# Fitting a minibinder to a DUF1795 protein

How does a small protein hold a surface that mixes oily side chains, charged groups and exposed backbone? It must cover the first, accommodate the second and offer hydrogen bonds to the third, all with one fold. Our target is a DUF1795 domain-containing protein from Actinomycetes, possibly just one domain of it, and our binder has 71 residues. Every structure here, and every verdict on binding, is computed rather than measured.

Target: MTSTLPIPVRFDLPGDQWEPVPPESLGVENAAFLAVRRGAEGDFSPTLSIAGDWRTDDATLEQIADESLAVLRGQGATEVELVKRREIDSDHAPAITQALGAMAVYDGRTLDLRQAQVVQGIVDVHDPQKRVVVTYTLTCTFKQFDEMVPEFQQFMASVEIVAAADGTAG

Starting binder: QNQYVSLEGRLRLGSQSDEQIRELAGEYPGLRHVEVPAVDSEEARAIAKLAARLSKDGELGTVRDKIVEAL

Backbone model:
């Protein structure tokens, strides 16, 4: 079942090796968008995902960002660590960037994974607990991370939360 | 809630060969410029209007620039 976003998002993929795939590919759940990078030649293929939903509970954005680590730990990753986190203050669009590390075993192989994430909030001024949170995630290996971060930066620089349909006014 | 892609799902995707990736993508247009539509509801329209205002007044653009710089 394909997850959907409460707000429209548009962006450019950061190179022609990134292939968008159906968000429910291979039984994947909860992605509103999913892409996989070609060129790994039998190594782990980096992925990009977008997921998001309403967050009407009283969790802070920092607590929501912490859930990413908790989810990894609960799903069997080990050595889960927060490598880096930055908070971006905004009255209505606060965000957190973070880099995570984790070890996972898949099909008998040990993978030293890295994630870069952006946790983007959009907060209703009249009800601060009524908000949308959209999470953008790059997943790759430790060896790939230095090459992938600039591509993730390029991707994030292209993101517009305003609907493409509103673009017709231009 | 429903905003976390599972680790197993990511591992399955990351284990696909280039040929397998092309096969998966063949069911998707493969566009470099991508638009992900929103749910059509009154609540979604209201938050989208807020996001449009924040874009127009520059708040979203400022946050995006800081996000990119912080990565």

Each round makes a pair of mutations in the parent sequence, the best binder so far.

## Round 1: Leu13Asn and Leu71Ile

Can you say whether Leu13Asn with Leu71Ile raises binding?

Prediction: It doesn't; it lowers it.

The binder's Leu13, in its first helix, lies against target Leu26, Val28, Leu34 and Val36. Polar asparagine keeps only Leu26 and Val36. At the binder's tail, isoleucine retains most of Leu71's contacts but loses target Thr97. Either loss could matter, and the parent sequence stays.

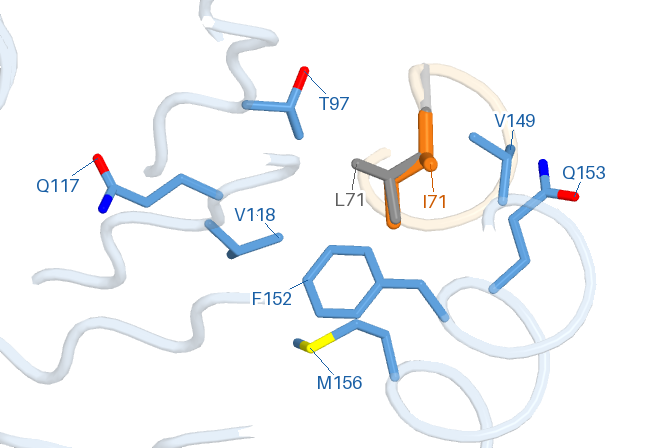
Leu71Ile near target Thr97, Val118, Phe152 and Met156, with the old side chain gray, the new one orange and target residues blue. Here and below, any dashes link polar atoms that lie close in one sampled model; the text follows the consensus of the predictions, so the two can differ.

## Round 2: Leu13Lys and Ala48Val

If the binder carried Leu13Lys and Ala48Val, would it bind more strongly?

Prediction: No, it would weaken sharply.

Lysine keeps only target Leu26 from that oily patch. Valine, in the third helix, adds contact with target Pro8, Ala163 and Ala164, which alanine did not hold. A charge facing nonpolar side chains is the likelier culprit, though the pair is not separated.

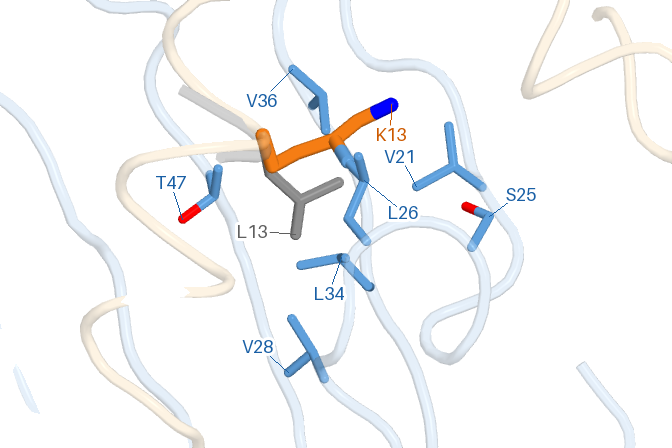
Leu13Lys among target Leu26, Val28, Leu34 and Val36.

## Round 3: Gly9Val and Ala25Met

Which binds more strongly, the Gly9Val and Ala25Met variant or the parent sequence?

Prediction: The parent sequence does.

Valine, in the first helix, leans on target Val28, which glycine only grazed, but the binder's Leu13 loses that same partner. Methionine, in the second helix, meets target Glu19 just as alanine did. The added bulk may rearrange contacts more than it improves them.

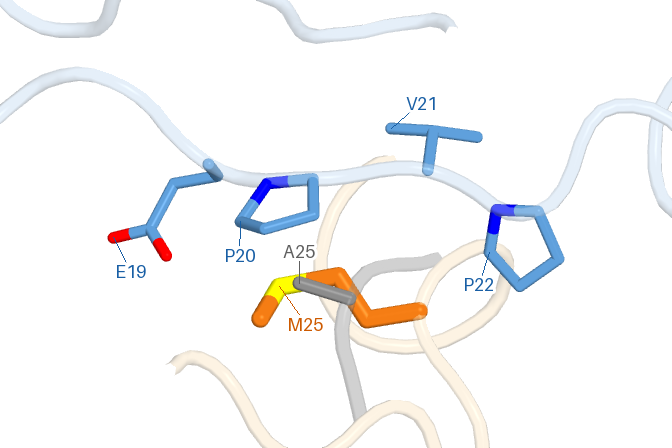
Ala25Met beside target Glu19, Pro20, Val21 and Pro22.

## Round 4: Ala44Asp and Leu71Phe

Do Ala44Asp and Leu71Phe raise binding?

Prediction: They don't; they lower it.

Aspartate gives the third helix a new hydrogen bond to target Trp54. Phenylalanine reaches target Ala116, but gives up leucine's contact with Met156 and its backbone hydrogen bond to Lys84. Together with round 1, this suggests that the target's pocket prefers leucine's shape.

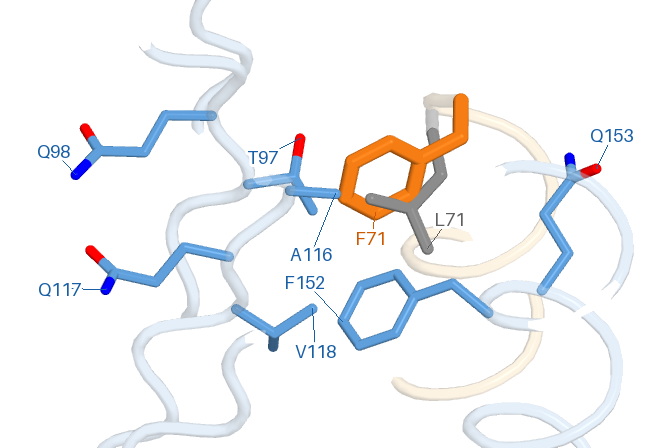
Leu71Phe among target Thr97, Ala116, Val118 and Phe152.

## Round 5: Gln16Asn and Ala38Pro

Would a binder with Gln16Asn and Ala38Pro hold the target more tightly?

Prediction: No, its hold would weaken.

Both sit in binder loops. The shorter asparagine keeps the backbone hydrogen bond to target Ser45 but no longer reaches Leu26. Proline meets target Ile7 and Pro8, as alanine did. Its ring may constrain the loop awkwardly, but the contacts do not settle the cause.

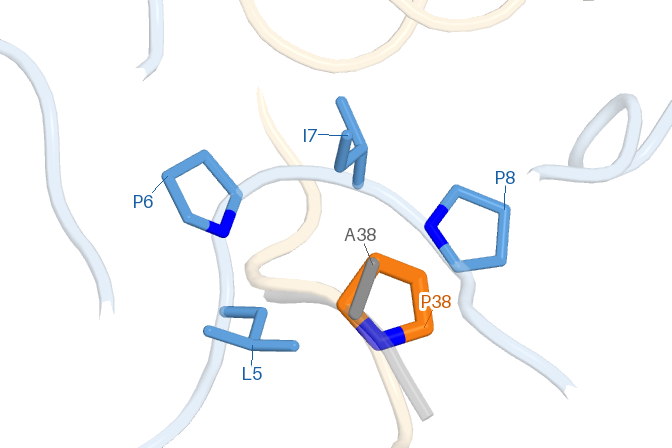
Ala38Pro alongside target Leu5, Pro6, Ile7 and Pro8.

## Round 6: Leu11Asp and Arg64Asn

How does Leu11Asp with Arg64Asn rank against the parent sequence?

Prediction: The parent sequence binds more strongly.

The first helix's Leu11 covers target Ala104 and Tyr106, whereas aspartate finds no lasting partner. In the fourth helix, Arg64 touches target Ala157 and hydrogen-bonds to the backbone of Val159; asparagine bonds to the backbone of Met156 instead. Lost nonpolar cover plausibly contributes at both positions.

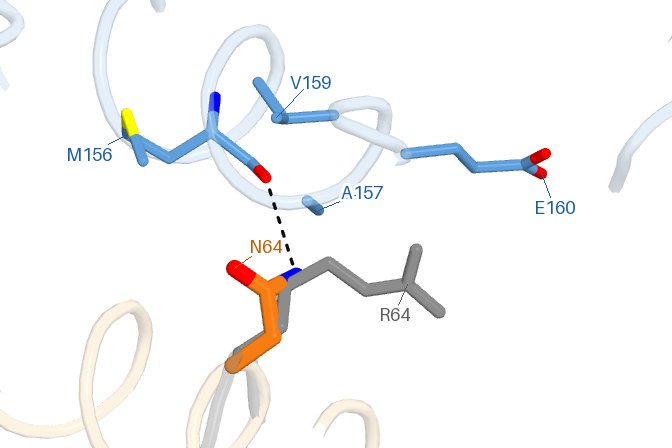
Arg64Asn near target Met156, Ala157 and Val159.

## Round 7: Ala38Leu and Arg64Glu

Can you say whether Ala38Leu with Arg64Glu raises binding?

Prediction: It doesn't; it lowers it greatly.

Leucine adds target Pro6 to alanine's contacts, but the binder's nearby Val36 loses target Phe11 and Phe33. Glutamate scarcely reaches the stretch that Arg64 held, and it cannot donate a hydrogen bond to a backbone carbonyl. Crowding and the lost donor may both be costly.

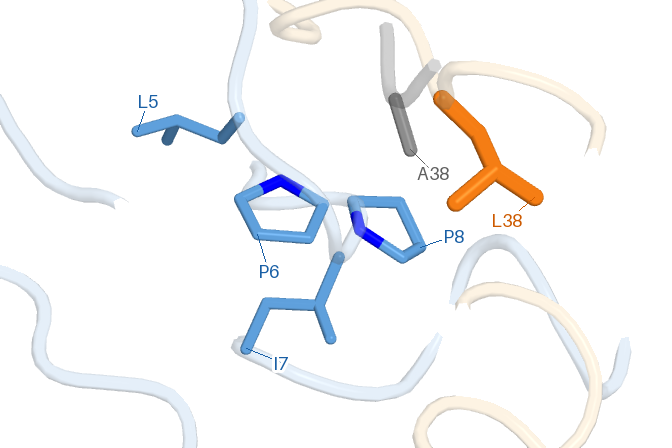
Ala38Leu against target Pro6, Ile7 and Pro8.

## Round 8: Arg10Ile and Val34Phe

If the binder carried Arg10Ile and Val34Phe, would its binding get stronger?

Prediction: Yes, it would.

In the first helix, isoleucine gives up arginine's hydrogen bonds to target Ser49 and Thr139, while still resting against Thr139. On the binder's strand, phenylalanine keeps valine's backbone pairing with target Phe11 and its contacts with Phe11, Leu13 and Phe33, and adds Pro20. The ring may fill this hydrophobic hollow better, and isoleucine may avoid the cost of burying a charge. Both mutations enter the parent sequence.

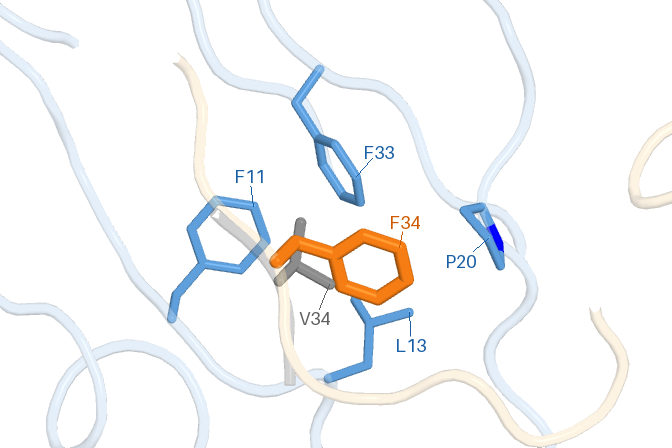
Val34Phe among target Phe11, Leu13, Pro20 and Phe33.

## Round 9: Pro29Ala and Val39Glu

Which binds more strongly, the Pro29Ala and Val39Glu variant or the parent sequence?

Prediction: The variant appears stronger.

Both positions are in loops. Glutamate preserves valine's backbone pairing with target Leu5, adds contact with Pro6 and Trp54, and hydrogen-bonds to that tryptophan. Alanine only brushes target Glu19, where proline had no steady partner, but the binder's neighbouring Tyr28 now engages target Met1. Either mutation could be helping, and both are carried forward.

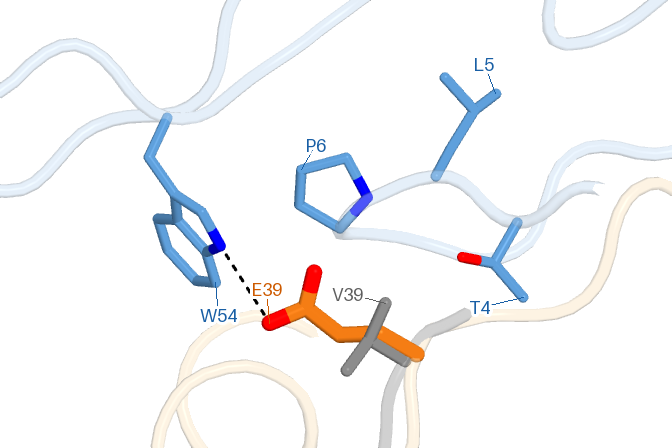
Val39Glu beside target Leu5, Pro6 and Trp54.

## Round 10: Gln16Gly and Arg22Lys

Do Gln16Gly and Arg22Lys raise binding?

Prediction: They don't; binding is flat.

The binder's Gln16 now only skims the target, so glycine has little to lose. In the second helix, lysine touches target Arg38 as arginine did, easing a close approach of like charges but remaining positive. The parent sequence stands.

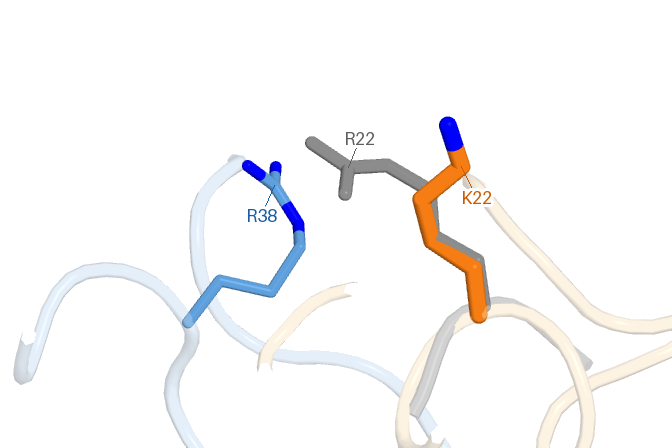
Arg22Lys next to target Arg38.

## Round 11: Glu35Ser and Ala38Ser

Would Glu35Ser with Ala38Ser make binding stronger?

Prediction: No, it would stay about the same.

On the binder's strand, serine forfeits Glu35's salt bridge with target Arg10, apparently at little cost. At position 38, serine keeps alanine's contacts with target Ile7 and Pro8. Set beside the proline and leucine variants, this hints that a small residue suits the loop.

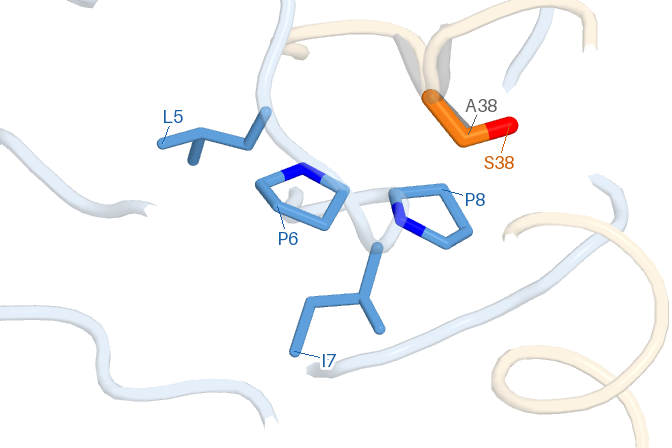
Ala38Ser alongside target Ile7 and Pro8.

## Round 12: Asn2His and Ile21Tyr

Which ranks higher for binding, Asn2His with Ile21Tyr or the parent sequence?

Prediction: Neither; they look equivalent.

Near the binder's amino terminus, histidine keeps the backbone pairing with target Gly52 and exchanges a hydrogen bond to Asp53 for one to Asn30. In the second helix, tyrosine loses isoleucine's contact with target Glu19 but bonds to Ser45. These look like even trades.

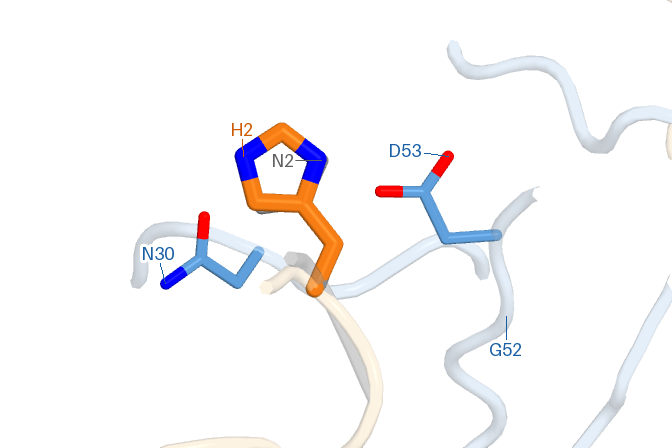
Asn2His near target Asn30, Gly52 and Asp53.

## Round 13: Gln1Asn and Asn2Lys

Can you say whether Gln1Asn with Asn2Lys raises binding?

Prediction: It doesn't; binding is unchanged.

The binder's first residue hardly engages the target in either form. Lysine still meets target Asn30 and Asp53 and pairs with Gly52, though the backbone bond to Asp53 goes. Asparagine, histidine and lysine all support the Gly52 pairing, which may explain this position's tolerance.

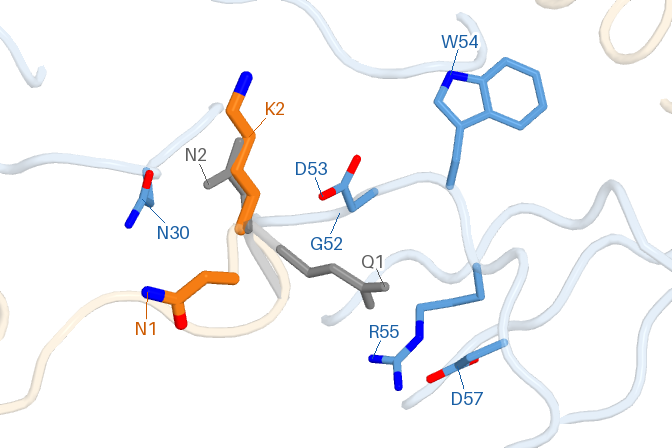
Asn2Lys and Gln1Asn near target Asn30, Gly52, Asp53 and Arg55.

## Round 14: Ala25Lys and Phe34Met

If the binder carried Ala25Lys and Phe34Met, would it bind more strongly?

Prediction: No, it would weaken instead.

Lysine forms a salt bridge with target Glu19, which alanine now merely grazes. Methionine keeps most of phenylalanine's partners but loses target Met1, and the binder's Tyr28 also loses its hydrogen bond there. A flexible chain may fill the hollow less well than a ring. However, both variants with a long residue at position 25 fare worse, so lysine may share the blame.

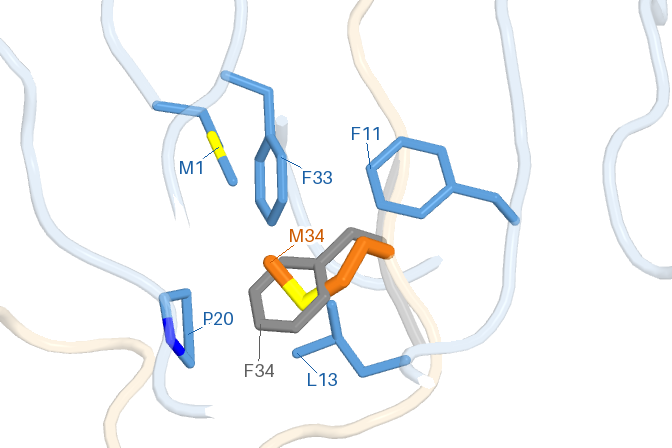
Phe34Met among target Met1, Phe11, Leu13, Pro20 and Phe33.

## Round 15: Gln3Asn and Glu43Asp

How does Gln3Asn with Glu43Asp rank against the parent sequence?

Prediction: They look equivalent in binding.

Each mutation shortens a side chain while preserving its chemistry. In the opening loop, asparagine keeps the hydrogen bonds to target Val133 and Thr135, loses Ile64 and bonds to Arg55. In the third helix, aspartate stays against target Trp54 and Lys130, adding a salt bridge to the latter. Meanwhile the binder's Glu35 loses its bridge, so the changes may cancel.

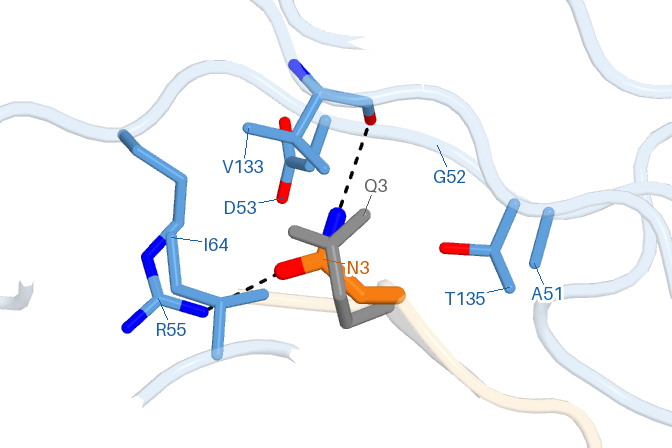
Gln3Asn near target Arg55, Ile64, Val133 and Thr135.

## Round 16: Gln1Asn and Ile10Tyr

Do Gln1Asn and Ile10Tyr raise binding?

Prediction: They don't; binding stays level.

Asparagine now rests on target Arg55, which glutamine scarcely reached. Tyrosine keeps isoleucine's contact with target Thr139 and adds Thr137. Position 10 seems to accept either uncharged side chain, with no evident reward for the larger one.

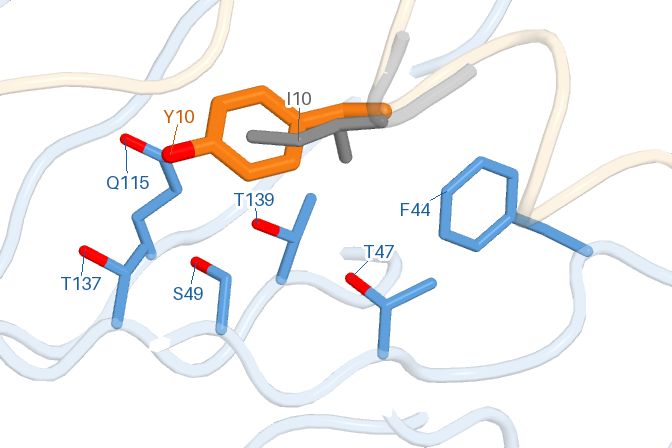
Ile10Tyr near target Ser49, Thr137 and Thr139.

## Round 17: Phe34Val and Leu60Phe

Would Phe34Val with Leu60Phe strengthen binding?

Prediction: No, it would weaken it.

In the fourth helix, phenylalanine adds target Gln120 and Val159 to leucine's contact with Ile161. But the binder's strand shifts: valine pairs with target Val9 instead of Phe11, leaving the hollow for Thr4, Leu5 and Val9. Valine paired with Phe11 in the starting binder, so it cannot be blamed for the shift alone. The parent sequence is retained.

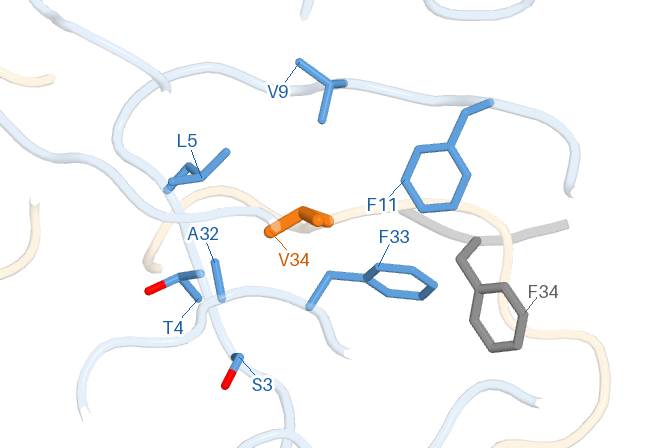
Phe34Val near target Thr4, Leu5, Val9 and Phe11, with the old binder laid onto the new pose.

## What does this target want?

The best design comes from round 9 and carries Arg10Ile, Pro29Ala, Val34Phe and Val39Glu. It is predicted to bind far better than the starting binder, with a confidently modelled interface.

Final binder: QNQYVSLEGILRLGSQSDEQIRELAGEYAGLRHFEVPAEDSEEARAIAKLAARLSKDGELGTVRDKIVEAL

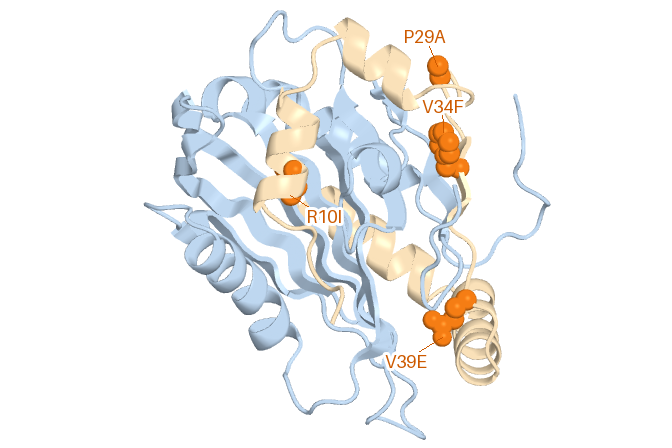
The whole final complex, with the target pale blue, the binder pale orange and side chains that differ from the start as orange spheres.

Because the mutations come in pairs, preferences at single positions remain inferences. The predictions favor a binder strand and adjoining loop that pair with the backbone of target Leu5, Val9 and Phe11. Along that stretch, they favor an aromatic ring at position 34, a small residue at 38 and a glutamate at 39 that reaches target Trp54.

In the first helix, they favor an uncharged residue at 10, Leu11 against target Tyr106, and Leu13 against target Leu26, Leu34 and Val36. At the far end, they favor Arg64 bonding to the target's backbone and Leu71 nestled among target Thr97, Val118, Phe152 and Met156. Binder positions 1 to 3, 21, 22, 35 and 43 appear more forgiving.

They argue against polar or charged replacements for the contact leucines, an acid at 64, long side chains at 25, and proline or bulk at 38. An extra salt bridge or hydrogen bond is no guarantee of better predicted binding, especially when nonpolar contact is lost alongside it.